# Substitutions in an antibody Fv against a GCN5 family acetyltransferase

The target was a GCN5 family acetyltransferase from Paenibacillaceae. Its site spanned helices, strands and loops, with many acidic side chains surrounding a hydrophobic patch.

Target sequence: MEEKFAFPELETERLYIRVLQESDSTAVFRHFADEEVTRYMDIPPCKELAEASEIIRFHTEDPGCRWGIFDKATGQLAGTLGYHCWVTGEQSRAEIGYDLSSGWWGRGLMTEAISPVIRFGFGDMGLELIEATADPANERSARLLERLGFQHKEELVDGLVYYFLPKPEAGE

Starting Fv: VH: EVQLQQSGVELVRAGSSVKMSCKASGYYKAYSSFNWVKQRPGQGLEWIGYNYPYLTNATYNEKFKGKTTLTVDKSSNTAYMQLRSLTSEDSAVYFCARARYRRGIYSFLYWGQGTTLTVSS VL: DIQMTQIPSSLSASLGDRVSISCRASQDIDEKLNWYQQKPDGTIKLLIYFADTLYSGVPSRFSGSGSGTDYSLTISNLEQEDIATYFCQQTDSDTFTFGGGTKLEIK

Co-folded model of the target and the binder:
């Protein structure tokens, strides 16, 4: 089987959520060059445009995807969101990752963006479990994950808080 | 849990080249870099450089530019370090490590067992 | 390059003791400092990152402190398994540098 799982465009009231393409590299570069955006991420701030292109290209090879979060009113990239480390089969699971440019904070945009992505994960992707990790000092992420119903373990995993969200019971 | 398995002991002649490997296994985040560190007998640690699997170019400590070539084979999740024009100064244990970047700091979370290189005259 | 000066170079102490190891950077490194332990068999592991944050699985008798140019690692209630060489490392600059190491022995 050589066909990849197709990740769709998703839409919310204020946002288009579409898979990043190489044509987005300038916007992605500006986003990931910001130290406030990368503070709690696993990548350093981008130093040059070519690094942004390589980030986009890398995700075409990873099981999962990375969506760009685009503001409908301006067309600007507000952040990214996606699944990585997707394990299919029995107890299918993936890790969700997200980031929002500092200029877009405080408007409920990440909650708006992540909700349909979670539904897509449990639905079309068939995930049984959605995982996330967050730095213990990242209070914004902790509050977001808790509001979305993620549970967490007491023990840190590689120095990070491990969050998990099991698939909801049928009939919700 | 990440495990790093390095290639075995190397005994080589001065003037030659050597290529050693570091294979990562287990679950890990995609953005972890492979780092290389030199430790001469009875001495401290010296950072050589790193690769990210998603980036084409390695980053080098200036002292090791020209001496080393760092590469990653993404399909096998294996990093390689080639050392050339070997001298007795290159006799050392070489470690690979995988680093996590967060809040402006690189922290070397996982370390290989080390590869001992002995350069004979 | 940022120079990392580690004191003492060796240390001998008794079981149950409290010891401290000093690490000084040649410039402000904004707390971007790690501590590593190298056991006698050569294996290396992370103890503390970001100057004072204990890595998961590391015993609470280890602690780190400091800011600016001056940092320390403290080991309380020394145990036999703490026999090792300890290294500080800064990663604030583009060239990562380690301290010279502190070899800890137990009498």
């Amino acid at each position: 089987m050589e066909e990849k799982f197709a990740f769709p465009e998703l839409e919310t009231e204020r946002l288009y959520i579409r898979v990043l393409q190489e044509s987005d590299s300038t916007a992605v570069f500006r986003h990931f060059a910001d130290e406030e955006v990368t503070r709690y991420m696993d990548i350093p701030p981008c130093k040059e445009l070519a690094e942004a292109s390589e980030i986009i290209r890398f995700h075409t090879e990873d099981p999962g995807c990375r969506w760009g979060i685009f503001d409908k009113a301006t067309g600007q990239l507000a952040g990214t969101l996606g699944y990585h480390c997707w394990v299919t089969g029995e107890q299918s699971r993936a890790e969700i990752g997200y980031d929002l440019s500092s200029g877009w904070w405080g408007r409920g945009l990440m909650t708006e963006a992540i909700s349909p992505v979670i539904r897509f994960g449990f639905g079309d992707m068939g995930l049984e479990l959605i995982e996330a990790t967050a730095d213990p000092a990242n209070e914004r992420s902790a509050r977001l994950l808790e509001r979305l119903g993620f549970q967490h373990k007491e023990e840190l995993v590689d120095g990070l808080v491990y969050y998990f969200l099991p698939k909801p019971e049928a009939g919700e | 849990e990440v495990q790093l398995q390095q290639s075995g002991v190397e005994l080589v002649r001065a003037g030659s080249s050597v290529k050693m490997s570091c294979k990562a296994s287990g679950y890990y985040k995609a953005y972890s870099s492979f780092n290389w560190v030199k430790q001469r007998p009875g001495q401290g640690l010296e950072w050589i450089g790193y690769n990210y699997p998603y980036l084409t170019n390695a980053t080098y400590n200036e002292k090791f530019k020209g001496k080393t070539t760092l590469t990653v084979d993404k399909s096998s999740n294996t990093a390689y370090m080639q050392l050339r024009s070997l001298t007795s100064e290159d006799s050392a244990v070489y470690f690979c490590a995988r680093a996590r970047y967060r809040r402006g700091i690189y922290s070397f979370l996982y370390w290989g067992q080390g590869t001992t290189l002995t350069v004979s005259s | 390059d940022i120079q990392m000066t580690q004191i003492p170079s060796s240390l001998s102490a008794s079981l149950g003791d409290r010891v401290s190891i000093s690490c000084r950077a040649s410039q402000d490194i904004d707390e971007k400092l790690n501590w590593y332990q190298q056991k006698p068999d050569g294996t290396i592991k992370l103890l503390i990152y970001f100057a004072d944050t204990l890595y998961s699985g590391v015993p609470s008798r280890f602690s780190g402190s400091g800011s600016g140019t001056d940092y320390s690692l403290t080991i309380s209630n020394l145990e036999q398994e703490d026999i090792a060489t300890y290294f500080c490392q800064q990663t604030d600059s583009d060239t990562f540098t380690f301290g010279g190491g502190t070899k800890l022995e137990i009498k």

All structures were computed, and each effect came from comparing predicted interfaces, not from measurement. Numbering runs sequentially along each chain, without an antibody scheme. Binder residues are marked VH or VL, and unmarked residues are the target's.

## VH Tyr27 to Arg

Against the starting design, VH Tyr27 to Arg won on predicted binding. In CDR-H1, the tyrosine had rested against Cys85 and hydrogen-bonded to Glu95. Arginine instead bonded to the Cys85 backbone and formed a salt bridge with Glu131, which plausibly outweighed its closeness to the positive Arg93. The substitution was carried forward.

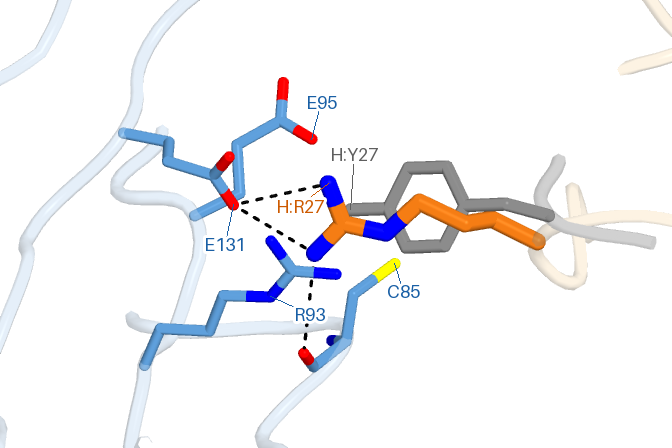
VH Tyr27 to Arg, with the old side chain gray, the new one orange, and target Cys85, Arg93, Glu95 and Glu131 blue. Throughout, dashed lines are the polar contacts of just the one model drawn; a bond that most other predictions lack is treated as absent in the text.

## VH Arg103 to Trp

Following VH Arg103 to Trp, the complex showed greatly impaired predicted binding. This CDR-H3 position kept its backbone hydrogen bond with Arg39 and its packing against Arg39 and Tyr40, and also reached Ala137. The added contact apparently could not make up for losing a positive charge near Asp135, the arginine's salt-bridge partner in the starting model.

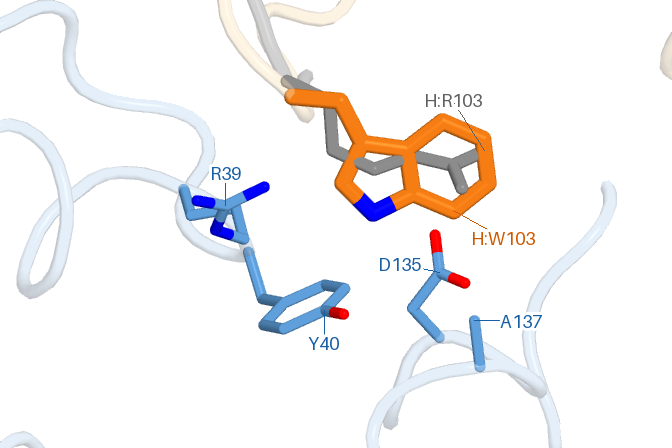
VH Arg103 to Trp beside target Arg39, Tyr40, Asp135 and Ala137.

## VH Thr56 to His and VH Arg103 to Phe

In terms of modelled binding, VH Thr56 to His with VH Arg103 to Phe was a large setback from the best design so far. In CDR-H2, histidine still hydrogen-bonded to Glu54, but the bond from its backbone disappeared. Phenylalanine lay against Arg39, Tyr40 and Asp135, lacking the arginine's charge and backbone bond to Arg39. Either substitution could have been responsible.

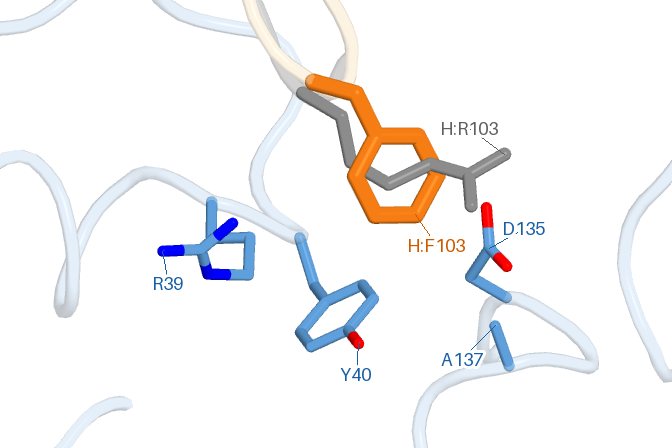
VH Arg103 to Phe beside target Arg39, Tyr40, Asp135 and Ala137.

## VH Arg100 to Ser and VH Tyr101 to Phe

The variant carrying VH Arg100 to Ser and VH Tyr101 to Phe was predicted to engage the target less strongly than the best design so far. In CDR-H3, phenylalanine preserved the ring's contacts with Ile43, Pro44 and Pro45. Serine hydrogen-bonded to Asp42 but did not reach the Asp158 backbone as arginine had, making it the likelier, though unproven, cause.

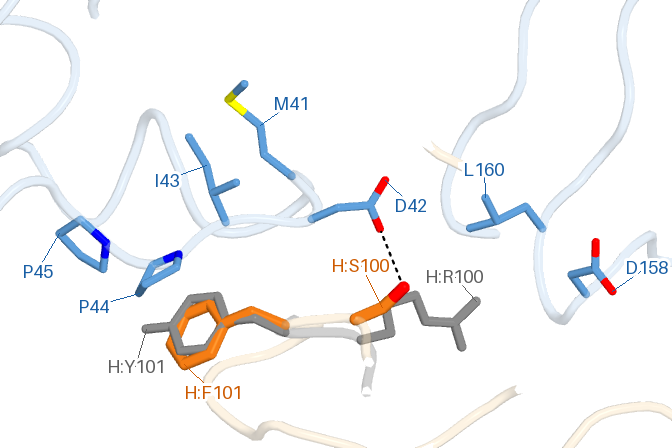
VH Arg100 to Ser and VH Tyr101 to Phe near target Asp42, Ile43, Pro44, Pro45 and Asp158.

## VH Arg100 to Leu

Relative to the best design so far, VH Arg100 to Leu made the Fv a poorer predicted binder. Leucine only grazed Asp42, while VH Arg102 took over the bond to the Asp158 backbone and left Tyr40 and Met41. Together with the previous step, this suggested that a long, positive side chain suited the space between these aspartates.

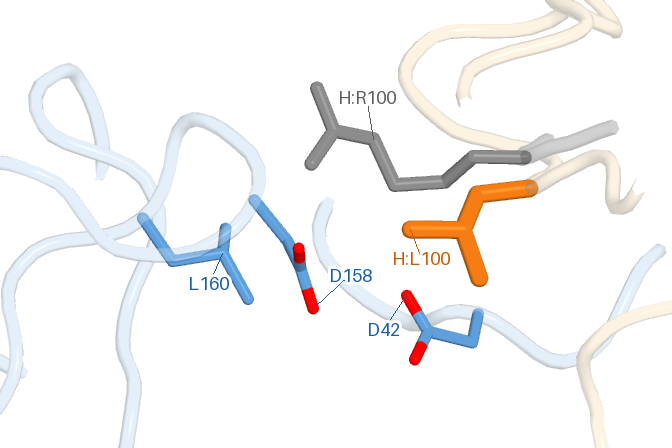
VH Arg100 to Leu with target Asp42, Asp158 and Leu160.

## VH Leu55 to Phe and VH Arg102 to Ile

Against the best design so far, VH Leu55 to Phe with VH Arg102 to Ile lost heavily on predicted binding. The CDR-H2 leucine had touched Glu51 and Glu54. The CDR-H3 arginine had paired with Asp42, bonded to the Tyr40 backbone and contacted Met41 and Leu160. The variant could not be placed reliably on the target, so its contacts offered no explanation.

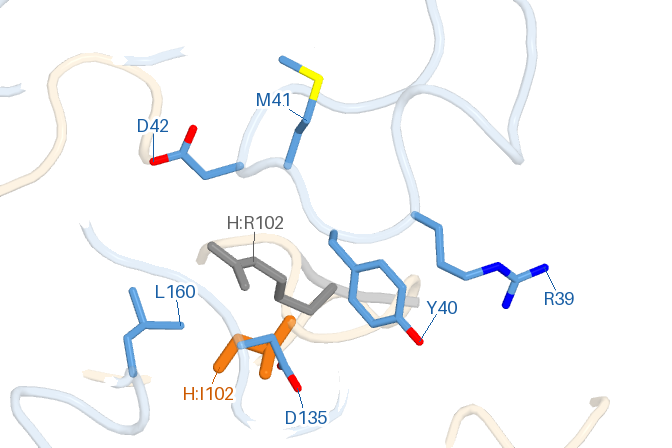
VH Arg102 to Ile with target Tyr40, Met41, Asp42 and Leu160.

## VL Tyr55 to Lys and VL Asp94 to Lys

Following VL Tyr55 to Lys and VL Asp94 to Lys, computed binding was impaired. The CDR-L2 tyrosine had brushed Asp158, and the CDR-L3 aspartate had formed a salt bridge with Lys47. Neither new lysine held a lasting contact. Reversing the charge opposite Lys47 probably contributed, although it was not tested alone.

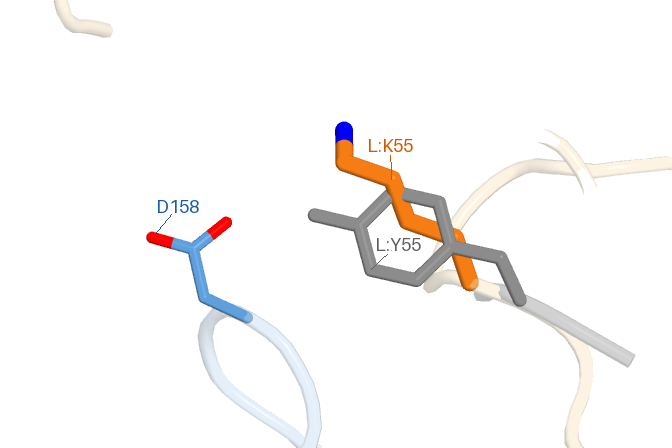
VL Tyr55 to Lys near target Asp158.

## VH Tyr31 to Ala and VH Arg102 to Lys

For predicted binding, VH Tyr31 to Ala with VH Arg102 to Lys fell far behind the best design so far. Alanine removed a CDR-H1 ring that had lain against Asp42 and Ile43 and hydrogen-bonded to His59. Lysine kept the arginine's charge but not its branched hydrogen-bonding group. No dependable arrangement of the complex emerged, leaving the cause unresolved.

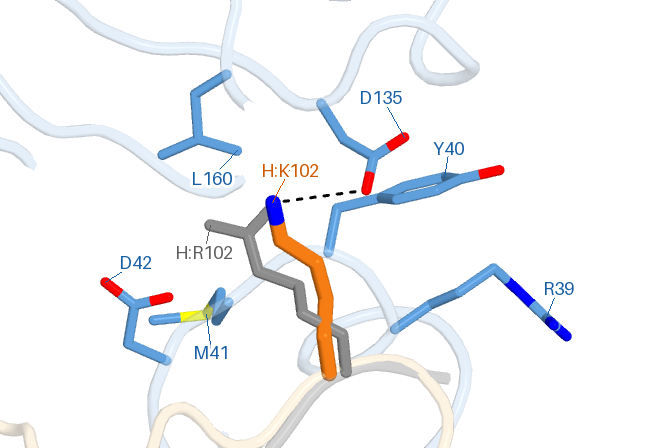
VH Arg102 to Lys with target Tyr40, Met41, Asp42 and Leu160.

## VH Tyr54 to Asp

The VH Tyr54 to Asp variant was predicted to engage the target far less strongly than the best design so far. This CDR-H2 ring had covered Ile55 and Phe58 on a target helix. The variant's placement was uncertain, but a short, negative side chain would be expected to fit poorly on a hydrophobic patch with acidic surroundings.

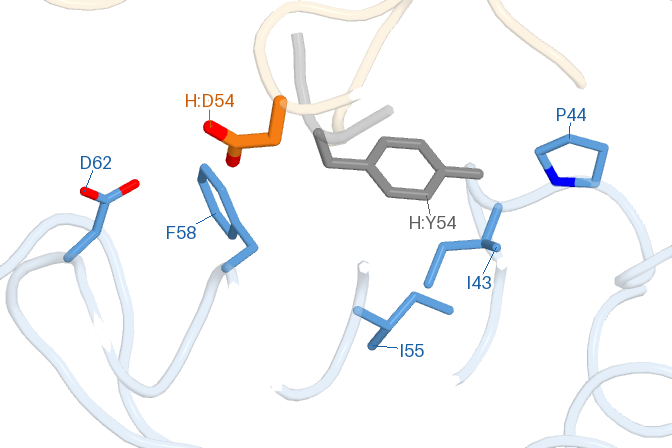
VH Tyr54 to Asp, laid onto the earlier design's pose, with target Ile43, Ile55, Phe58 and Asp62.

## VH Arg103 to Tyr

Relative to the best design so far, VH Arg103 to Tyr gave a poorer predicted binder. Tyrosine kept the backbone bond with Arg39 and the contact with Tyr40, but no longer packed against Arg39. The loss was smaller than with tryptophan, yet it again suggested that a neutral ring could not replace the positive charge near Asp135.

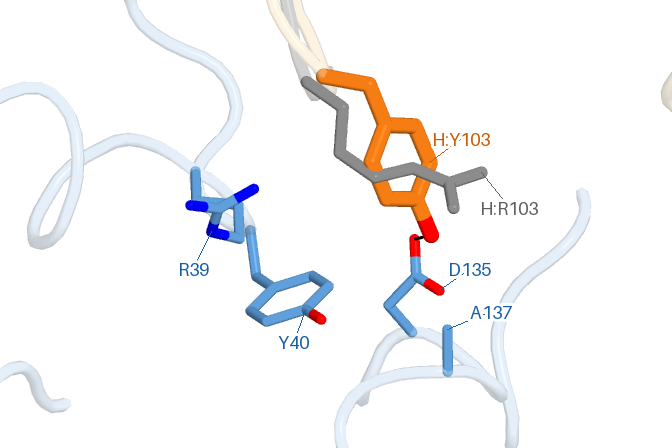
VH Arg103 to Tyr beside target Arg39, Tyr40, Asp135 and Ala137.

## VH Tyr52 to Arg and VH Arg102 to Gln

Against the best design so far, VH Tyr52 to Arg with VH Arg102 to Gln won on predicted binding. In CDR-H2, the tyrosine's packing against Pro44 gave way to glancing contacts with Pro44 and Glu51. Glutamine gave up the arginine's interactions, including the Asp42 salt bridge, and hydrogen-bonded to Asp135. Meanwhile, VH Lys29 gained a salt bridge with Glu95 and a hydrogen bond to Thr133.

Those lysine contacts had also appeared in losing variants, so they did not explain the gain by themselves. Neither substitution could be credited alone, and both were carried forward alongside VH Arg27.

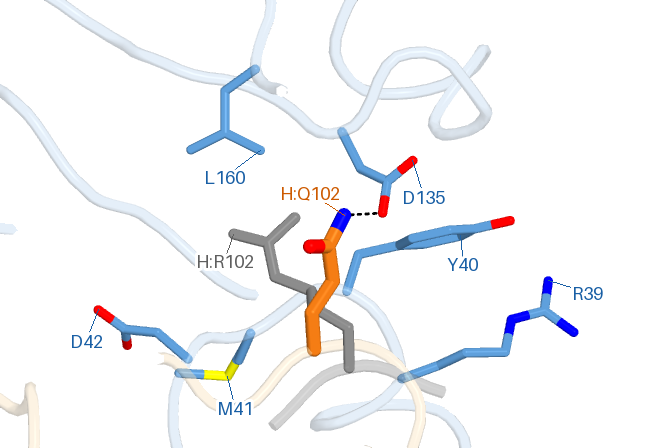
VH Arg102 to Gln with target Tyr40, Met41, Asp42, Asp135 and Leu160.

## VH Arg27 to Asn and VH Tyr31 to Gly

Following VH Arg27 to Asn and VH Tyr31 to Gly, modelled binding was severely impaired. Asparagine touched Cys85 but lost the Glu131 salt bridge. Glycine merely skimmed Pro44, whereas tyrosine had nestled among Asp42, Ile43, Phe58 and His59 and hydrogen-bonded to His59 and Arg66. The Fv shifted and VH Tyr54 left Ile43 and Ile55, suggesting that one or both replaced residues had anchored it.

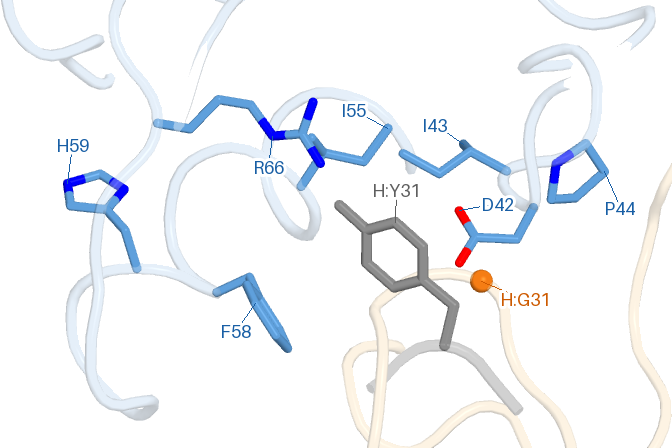
VH Tyr31 to Gly among target Asp42, Ile43, Pro44, Phe58, His59 and Arg66.

## VH Tyr101 to Asp

In terms of predicted binding, VH Tyr101 to Asp was a large setback from the best design so far. The ring had lain along Asp42, Ile43 and Pro44. Aspartate contacted only Asp42, bonding to it through its own backbone, and VH Arg27 lost its bond to Cys85. Lost nonpolar packing and adjacent negative charges were plausible causes.

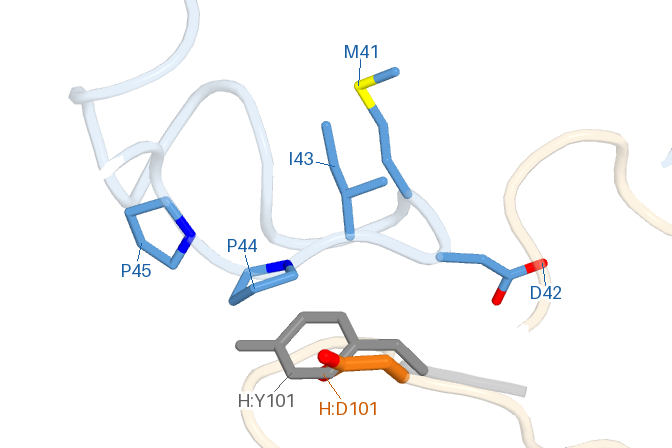
VH Tyr101 to Asp along the target loop from Met41 to Pro45.

## VH Ala30 to Pro and VH Phe34 to Tyr

The variant with VH Ala30 to Pro and VH Phe34 to Tyr was predicted to engage the target more strongly than the best design so far. Proline kept the alanine's contact with Phe58, added His84 and may have stiffened CDR-H1. Neither ring at VH position 34 consistently touched the target, although an indirect contribution remained possible. Both substitutions were carried forward, their effects unseparated.

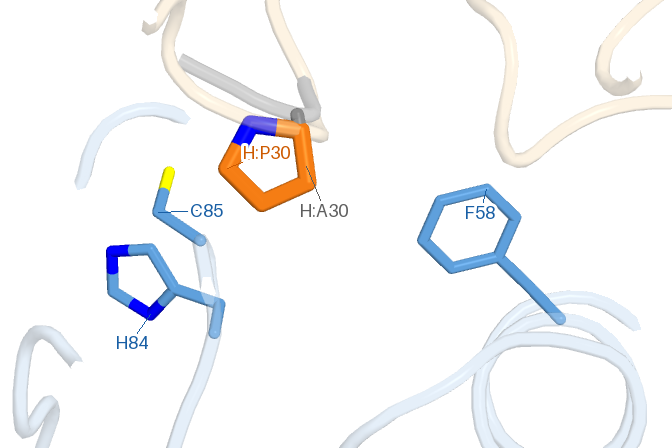
VH Ala30 to Pro with target Phe58, His84 and Cys85.

## VL Tyr55 to Ser and VL Asp94 to Gln

Relative to the best design so far, VL Tyr55 to Ser with VL Asp94 to Gln made the Fv a poorer predicted binder. Serine lost the tyrosine's packing and hydrogen bond with Asp158, and glutamine reduced the Lys47 salt bridge to a faint contact. As with the earlier lysines, the result implied that at least one of the original VL side chains mattered.

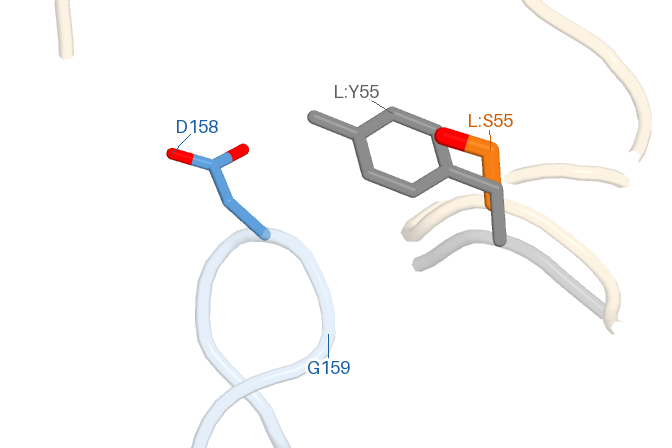
VL Tyr55 to Ser near target Asp158 and Gly159.

## VH Pro53 to Thr

Against the best design so far, VH Pro53 to Thr roughly tied on predicted binding. Both side chains at this CDR-H2 position only brushed Phe58, consistent with a minor role in the interface. Proline was retained.

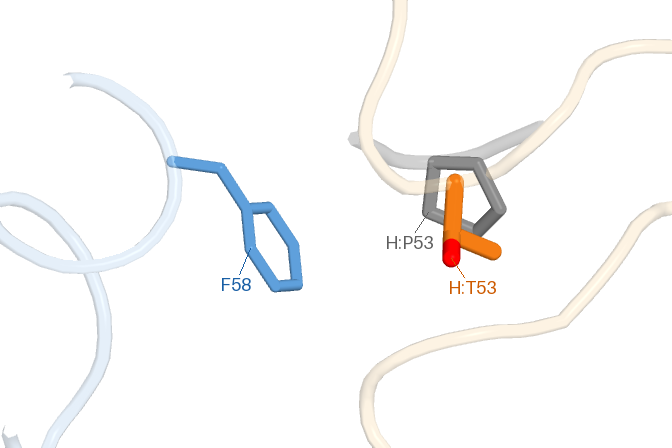
VH Pro53 to Thr near target Phe58.

## The resulting design and the target's preferences

The best design overall combined VH Tyr27 to Arg, VH Ala30 to Pro, VH Phe34 to Tyr, VH Tyr52 to Arg and VH Arg102 to Gln. Its predicted binding was far better than that of the starting Fv, and its interface was modelled with confidence.

Final Fv: VH: EVQLQQSGVELVRAGSSVKMSCKASGRYKPYSSYNWVKQRPGQGLEWIGYNRPYLTNATYNEKFKGKTTLTVDKSSNTAYMQLRSLTSEDSAVYFCARARYQRGIYSFLYWGQGTTLTVSS VL: DIQMTQIPSSLSASLGDRVSISCRASQDIDEKLNWYQQKPDGTIKLLIYFADTLYSGVPSRFSGSGSGTDYSLTISNLEQEDIATYFCQQTDSDTFTFGGGTKLEIK

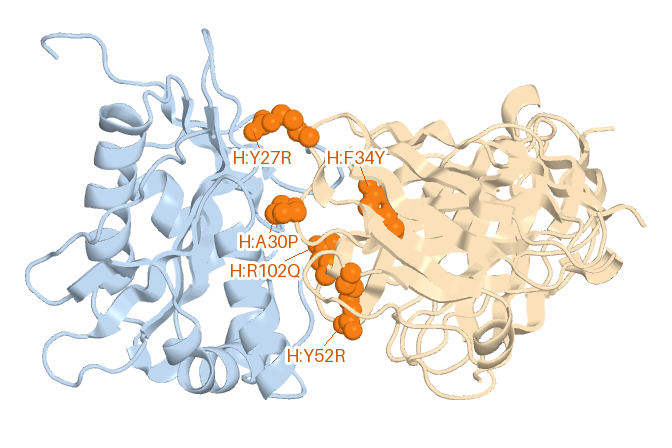
The whole final complex, with the target pale blue, the binder pale orange and side chains that differ from the start as orange spheres.

The predictions favored long, positive side chains facing the acidic parts of the site: VH Arg27 at Glu131, VH Arg100 at the Asp158 backbone and VH Arg103 at Asp135. VH Lys29 paired similarly with Glu95 but was never varied. Charge was not needed everywhere, since neutral VH Gln102 served well when accompanied by VH Arg52.

Over the hydrophobic patch of Ile43, Pro44, Ile55 and Phe58, the predictions favored the aromatic rings of VH Tyr54, VH Tyr101 and probably VH Tyr31, which was changed only in paired steps. Paired steps also supported compact VH Pro30 against Phe58 and His84, VL Tyr55 at Asp158 and acidic VL Asp94 opposite Lys47.

The predictions disfavored aspartate in place of the rings at VH positions 54 and 101, aromatic residues at VH position 103 and shorter neutral residues at VH position 100. Less certainly, they also argued against tiny residues at VH position 31 and against removing the negative charge at VL position 94.